# Refining a minibinder against a DUF2935 domain

The target is a DUF2935 domain-containing protein from Bacilli.

Target sequence: MNYWMNAIIDRLETAYRTRFNMKASLVFLNDAHQDSIELVKQMGSEANQDCKEFLDLFMSTRDLFIQQLVDRYPSNYHDVEVQIEKLKTYSI

Starting minibinder: MPAARRRRFGLSPEERRRVARKAERWSRDLRRLLAGDSDPSPEELLAIKRRMDEFLRLAFGDD

This is the structural model for those sequences.
């Protein structure tokens, strides 16, 4: 189980739970962003395929989340929740 | 070869550390902004998204 993948997932879940407070959720997204930089630093140039797929899905999830904040349309957060659950499959 | 092309196929350890330091400073600045009284505007939110993408893509490379 990768420490940084779990940290990113925890930050995303916390951001999701606070999604109606824009500044709070952005703080947690910012923490997830820093954790993702730490993950890349640990993986080096030999990062495995699962790490690359995890990071791609994380970036997609983060971008979708921020777009929901821009659009102020909370009905689209279900897709964010689905993607967070998919991220959990990489930490097995 | 242009430096941007080499970043697409991976960064040296020194280049990764440099990107990580810039990202850390940017994240501290963002946290300070978020501690303020007003919410970010839609334009600021899109800029935040773009910066996070730029830092992670540089740190991650094309692999």
């Amino acid at each position: 189980m990768n420490y940084w993948m779990n940290a990113i997932i925890d930050r995303l879940e916390t951001a999701y739970r606070t999604r109606f407070n824009m500044k709070a959720s952005l703080v947690f997204l910012n923490d997830a962003h820093q954790d993702s930089i730490e993950l890349v630093k640990q993986m080096g140039s030999e990062a495995n395929q699962d790490c690359k797929e995890f990071l791609d899905l994380f970036m997609s999830t983060r971008d979708l989340f921020i777009q929901q904040l821009v659009d102020r349309y909370p009905s689209n957060y279900h897709d964010v929740e689905v993607q967070i659950e998919k991220l959990k499959t990489y930490s097995i | 070869m242009p430096a941007a092309r080499r970043r697409r196929f991976g960064l040296s350890p020194e280049e990764r550390r440099r990107v990580a330091r810039k990202a850390e400073r940017w994240s501290r600045d963002l946290r300070r902004l978020l501690a303020g009284d007003s919410d970010p505007s839609p334009e600021e939110l899109l800029a935040i998204k773009r910066r996070m993408d730029e830092f992670l893509r540089l740190a991650f490379g094309d692999d």

All structures and binding effects here are computational predictions, and none was measured in an experiment.

## 1. P40S+K49D+M52V

Against the starting design, P40S+K49D+M52V likely loses on binding by a wide margin. Originally, binder P40 rests on target L26, binder K49 on target D63 and I66, and binder M52 on target N30, H33 and R62. The variant has no reliable placement on the target. An aspartate beside target D63 could be repelled, and valine lacks methionine's reach, but the three effects cannot be separated. The starting sequence remains the working design.

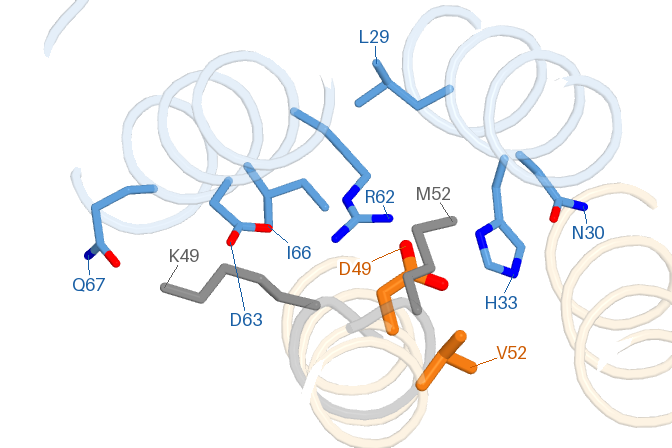
K49D and M52V, overlaid on the earlier pose near target N30, H33, R62 and D63, with old side chains gray, new ones orange and target residues blue. Only one of the repeated predictions is pictured each time, with dashes for its possible hydrogen bonds; the text goes by what most predictions agree on, which may be fewer bonds.

## 2. R16F+M52Q+D53R

Per the model, R16F+M52Q+D53R probably impairs recognition of the target severely. Binder position 16 shifts from target G44 to I37, V40 and K41. Binder Q52 keeps methionine's neighbors, now hydrogen bonding to target N30 and R62. Reversing the charge at binder position 53 trades a salt bridge with target R62 for one with D63. Each contact looks reasonable, though the new arginine may sit uncomfortably close to target R62. No single replacement can be blamed, and none is kept.

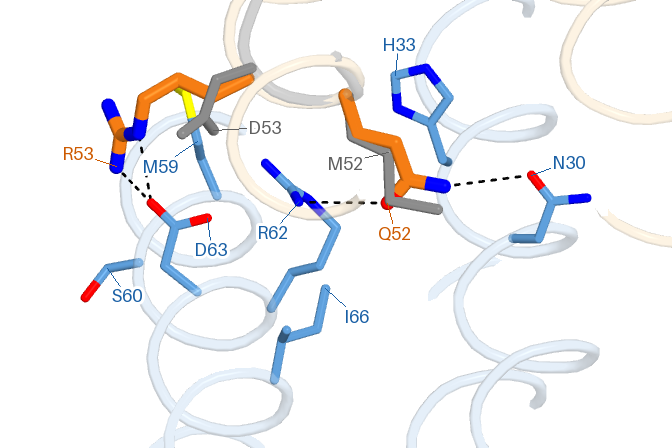
M52Q and D53R among target N30, H33, M59, R62 and D63.

## 3. A59G

Under A59G, the predicted affinity moves downward. The methyl group of binder A59 lies against target V40, which glycine hardly reaches. Elsewhere, binder W26 leaves target H33 and binder S27 loses hydrogen bonds. Glycine also tends to destabilize helices, so the cost may combine lost packing with a looser second helix. Alanine stays.

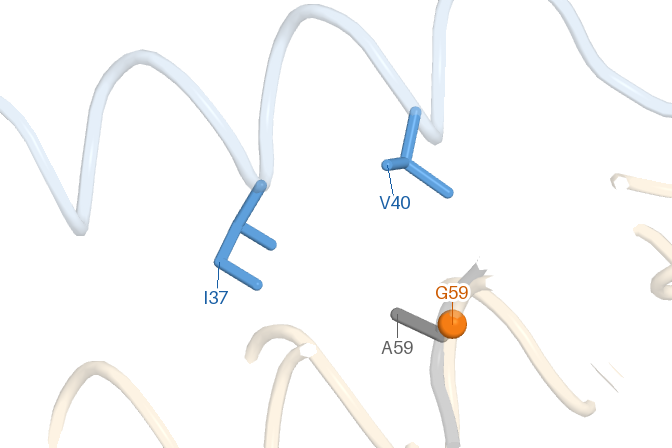
A59G beside target I37 and V40.

## 4. A20G+L45F+L56R

Versus the working design, A20G+L45F+L56R is predicted to bind much worse. Binder A20 normally touches target K41, binder L45 nestles among target M22, L26, L69 and V70, and binder L56 meets target S36, F58 and M59. No dependable complex emerges for the variant. A weakened helix, a crowded hydrophobic patch and a buried charge are all possible causes, and the set is discarded.

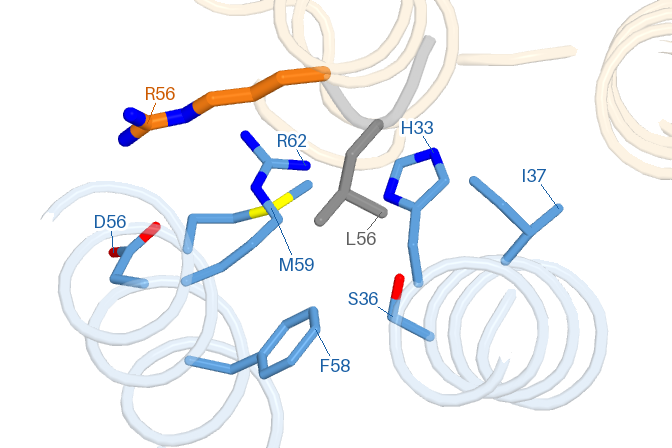
L56R near target S36, F58, M59 and R62.

## 5. L56Q

Against the working design, L56Q likely wins on binding. Glutamine at this second-helix position gives up leucine's contact with target F58, keeps M59, reaches H33 and hydrogen bonds to S36 and R62. The site has both polar and hydrophobic walls, which may suit a neutral amide. Binder F9, in a loop, also settles onto target V40 and L55, so the benefit need not be entirely local. L56Q enters the working design.

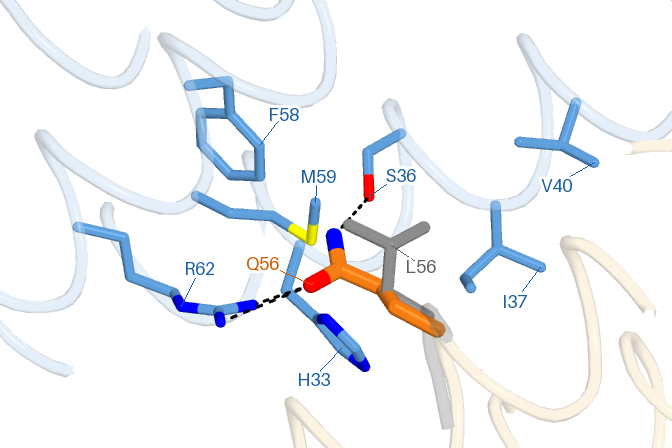
L56Q among target H33, S36, F58, M59 and R62.

## 6. K49E

Per the model, K49E probably does serious harm to recognition of the target. Binder K49 lies along target I66 and beside the acidic D63, a good setting for a long, positively charged side chain. With glutamate, the binder finds no convincing position. Repulsion from target D63 is a plausible cause, and may also have affected the earlier aspartate variant. Lysine is retained.

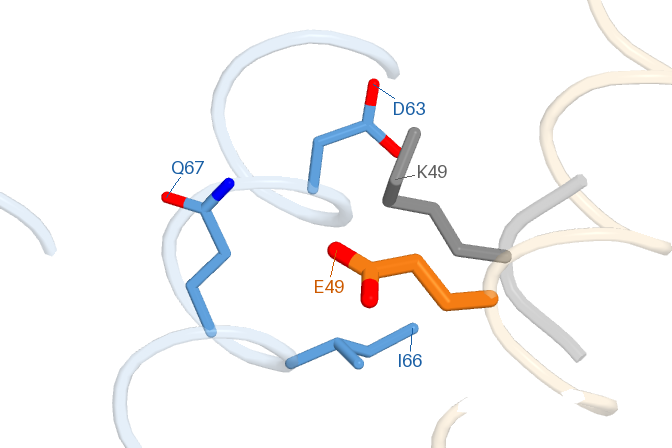
K49E beside target D63, I66 and Q67.

## 7. F60M

Under F60M, the computed affinity moves upward. Near the end of the binder's second helix, F60 touches target V40, L55 and M59, while methionine touches only V40 and M59. The contacts alone do not explain the gain, although a flexible chain may fit this hydrophobic surface more easily than a rigid ring. The working design now carries L56Q+F60M.

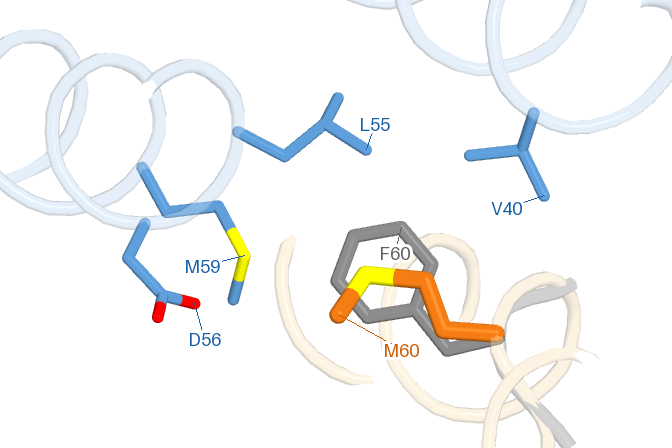
F60M near target V40, L55 and M59.

## 8. Q56K

Versus the working design, Q56K is expected to bind far worse. Binder Q56 hydrogen bonds to target S36 and leans on M59, whereas the lysine variant cannot be placed with confidence. Leucine and glutamine are both accommodated here, but neither the lysine nor the arginine variant is. This suggests that a partly buried site near target R62 resists positive charge. Glutamine stays.

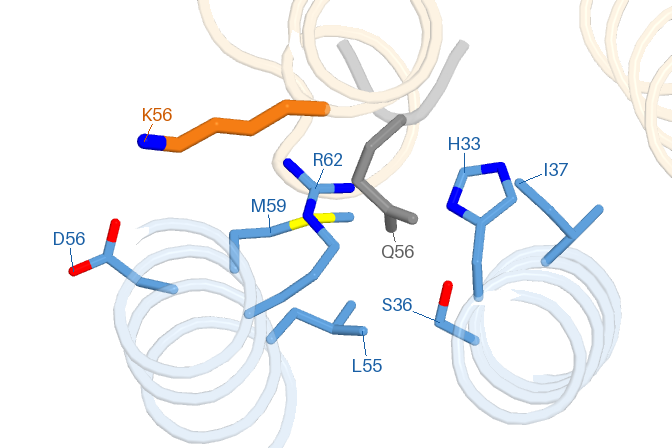
Q56K near target H33, S36, M59 and R62.

## 9. S27N+D39F+K49N

Against the working design, S27N+D39F+K49N likely loses heavily on binding. Binder N27 preserves serine's side-chain hydrogen bond to target N30, but loses the backbone bond and the contact with Q34. In the binder's connecting loop, F39 spreads beyond target M22 to K23, L26 and L69. Binder N49 hydrogen bonds to target R62 and D63 instead of Q67, and lacks lysine's charge. The added contacts evidently do not compensate, though the source of the loss is unresolved. All three are dropped.

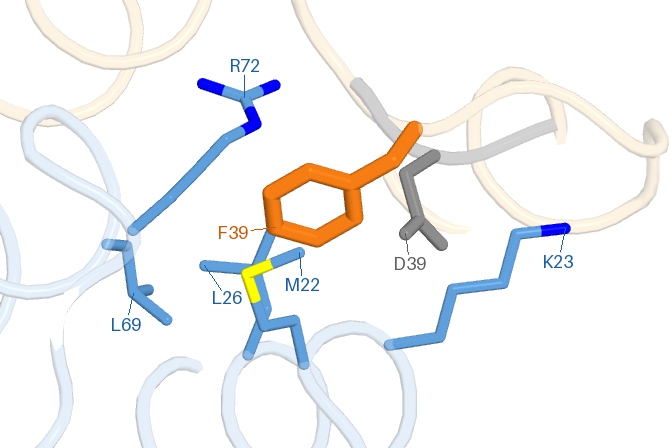
D39F near target M22, K23, L26 and L69.

## 10. K49F

Per the model, K49F probably weakens recognition of the target greatly. Binder K49 contacts target D63 and I66 and donates a hydrogen bond to Q67, while the phenylalanine variant yields no trustworthy binding arrangement. A ring might cover target I66 but cannot supply the charge or the hydrogen bond. Avoiding a negative charge here is therefore apparently not enough, and lysine remains.

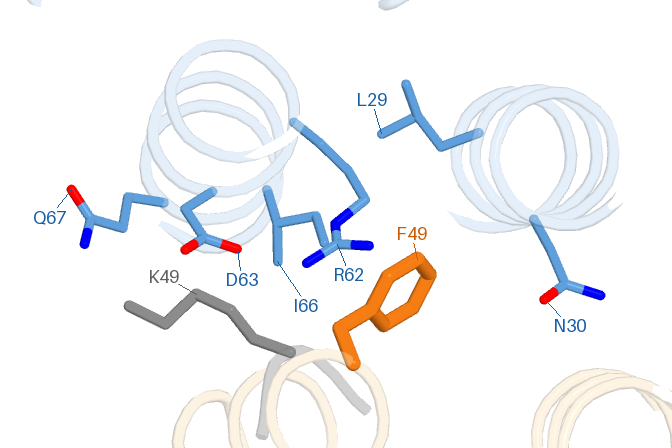
K49F near target R62, D63, I66 and Q67.

## 11. F55L

Under F55L, the modelled affinity falls. Binder F55 only grazes target H33 and I37, and leucine actually makes firmer contact with I37. However, binder A23 loses target I37, binder W26 loses target H33, and binder R16 loses target G44. The phenylalanine may help position the binder's first helix, an indirect role that its own target contacts would conceal. It is kept.

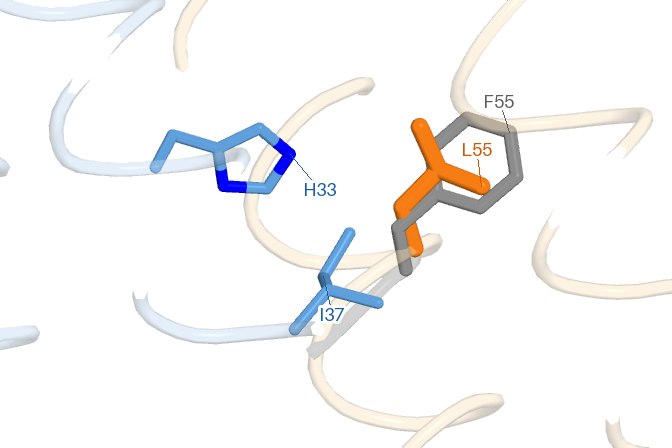
F55L beside target H33 and I37.

## 12. R16Y+L46D+Q56I

Versus the working design, R16Y+L46D+Q56I is predicted to bind far more weakly, with no credible docked structure. The replacements remove binder R16's hydrogen bond to the backbone of target K41, put a charge where binder L46 covers target V70, and eliminate binder Q56's bond to target S36. Aspartate against a hydrophobic surface is a natural suspect, but it is not tested alone. The working design is unchanged.

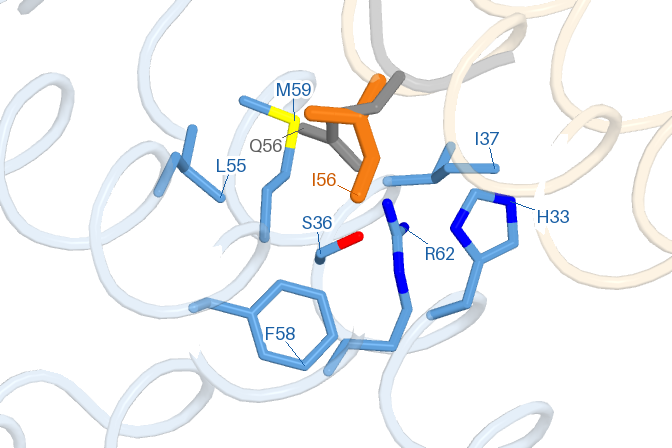
Q56I among target H33, S36, F58 and M59.

## 13. A20L

Against the working design, A20L likely loses on binding. Binder A20, in the first helix, only brushes target Q34, I37 and K41. Leucine presses against target K41, and binder E24 gains a salt bridge to that lysine while approaching the like-charged target E38. Meanwhile, binder F9 loses target V40, A47 and K52. The added bulk may shift this end of the binder, costing more than it gains. Alanine is retained.

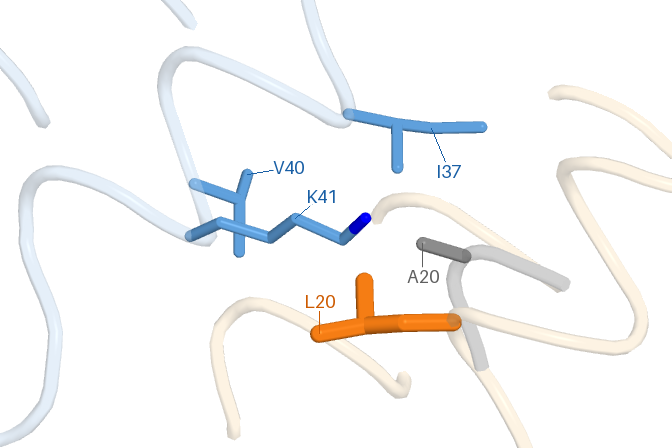
A20L beside target I37, V40 and K41.

## 14. P2I+R16F+Q56L

Per the model, P2I+R16F+Q56L probably enhances recognition of the target. Binder position 2 makes no lasting target contact with either side chain. Binder F16 exchanges arginine's hydrogen bond to the target K41 backbone for packing across I37, V40 and K41. Binder L56 gives up the hydrogen bond to target S36 and again sits against S36, F58 and M59, while binder R57 gains target M59.

Since glutamine earlier outperformed leucine, the other replacements may outweigh a cost at position 56, or leucine may fit better alongside binder F16 and M60. R16F also appeared in the unfavorable second variant, so the accompanying residues seem to matter. All three replacements enter the working design, with none individually credited.

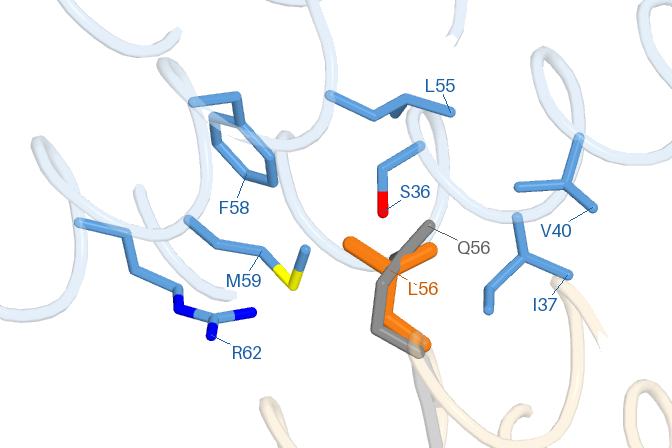
Q56L among target S36, F58, M59 and R62.

## 15. L34N

Under L34N, the predicted affinity drops sharply. Binder L34, at the end of the first helix, covers target L26 and V27. Asparagine keeps L26 and adds hydrogen bonds with target K23, but loses V27, and binder S27 loses its backbone bond to target N30. The new polar contacts seem a poor substitute for burying a hydrophobic patch. Leucine stays.

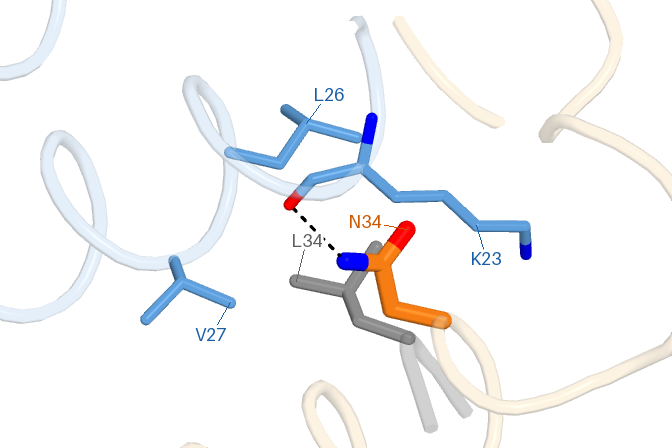
L34N beside target K23, L26 and V27.

## 16. M52Q

Versus the working design, M52Q is expected to bind about equally well. Binder M52 lies against target N30, H33 and R62. The similarly sized glutamine keeps H33 and R62 and hydrogen bonds to the latter, perhaps offsetting the lost packing on N30. This hints that M52Q was not the main liability in the second variant, although the background differs. With no clear gain, methionine remains.

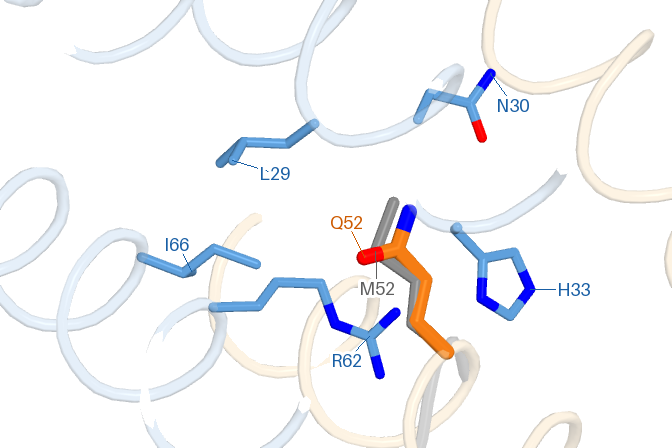
M52Q among target N30, H33 and R62.

## 17. D37E

Against the working design, D37E likely ties on binding. In the binder's connecting loop, both aspartate and glutamate hydrogen bond to target K23 through their backbone. A longer side chain with the same charge presumably leaves that interaction undisturbed. Aspartate is kept.

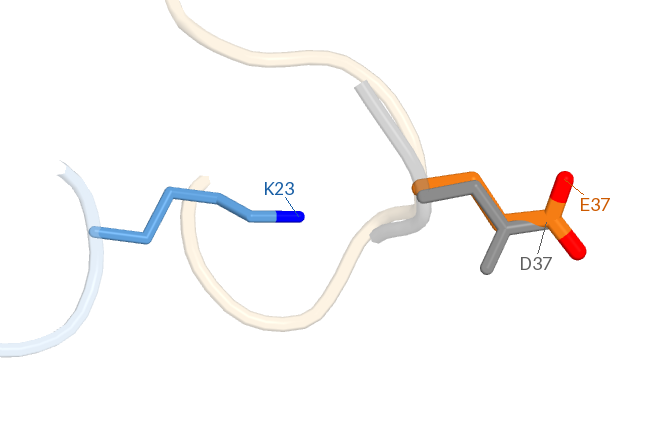
D37E beside target K23.

## The final design and what the target favors

The best design overall is variant 14, which differs from the start by P2I+R16F+F60M, position 56 having returned to leucine. It has a confidently modelled interface and is predicted to bind far better than the starting design.

Final sequence: MIAARRRRFGLSPEEFRRVARKAERWSRDLRRLLAGDSDPSPEELLAIKRRMDEFLRLAMGDD

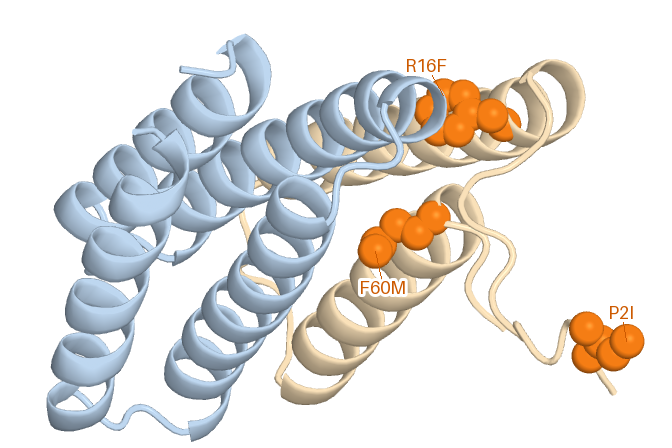
The whole final complex, with the target pale blue, the binder pale orange and side chains that differ from the start as orange spheres.

The predictions favor hydrophobic side chains at both ends of the interface. At one end, binder L34, L45 and L46 cover target M22, L26, V27, L69 and V70. At the other, binder F16 lies across target I37, V40 and K41, binder F9 meets target M43, A47 and K52, and binder M60, preferred over phenylalanine, reaches target L55.

Between them, the predictions favor lysine at binder position 49, beside target D63, I66 and Q67. Binder position 52 accepts methionine or glutamine, and position 56 accepts leucine or glutamine, depending on context. Binder S27 hydrogen bonds to target N30, while binder R31 and D53 form salt bridges with target D31 and R62, respectively, though none of these three is tested alone.

On the binder, the predictions argue against replacing K49, putting positive charge at 56, making 34 polar, enlarging A20, or trimming F55 or A59. They favor preserving the overall fit over adding a local contact that displaces others.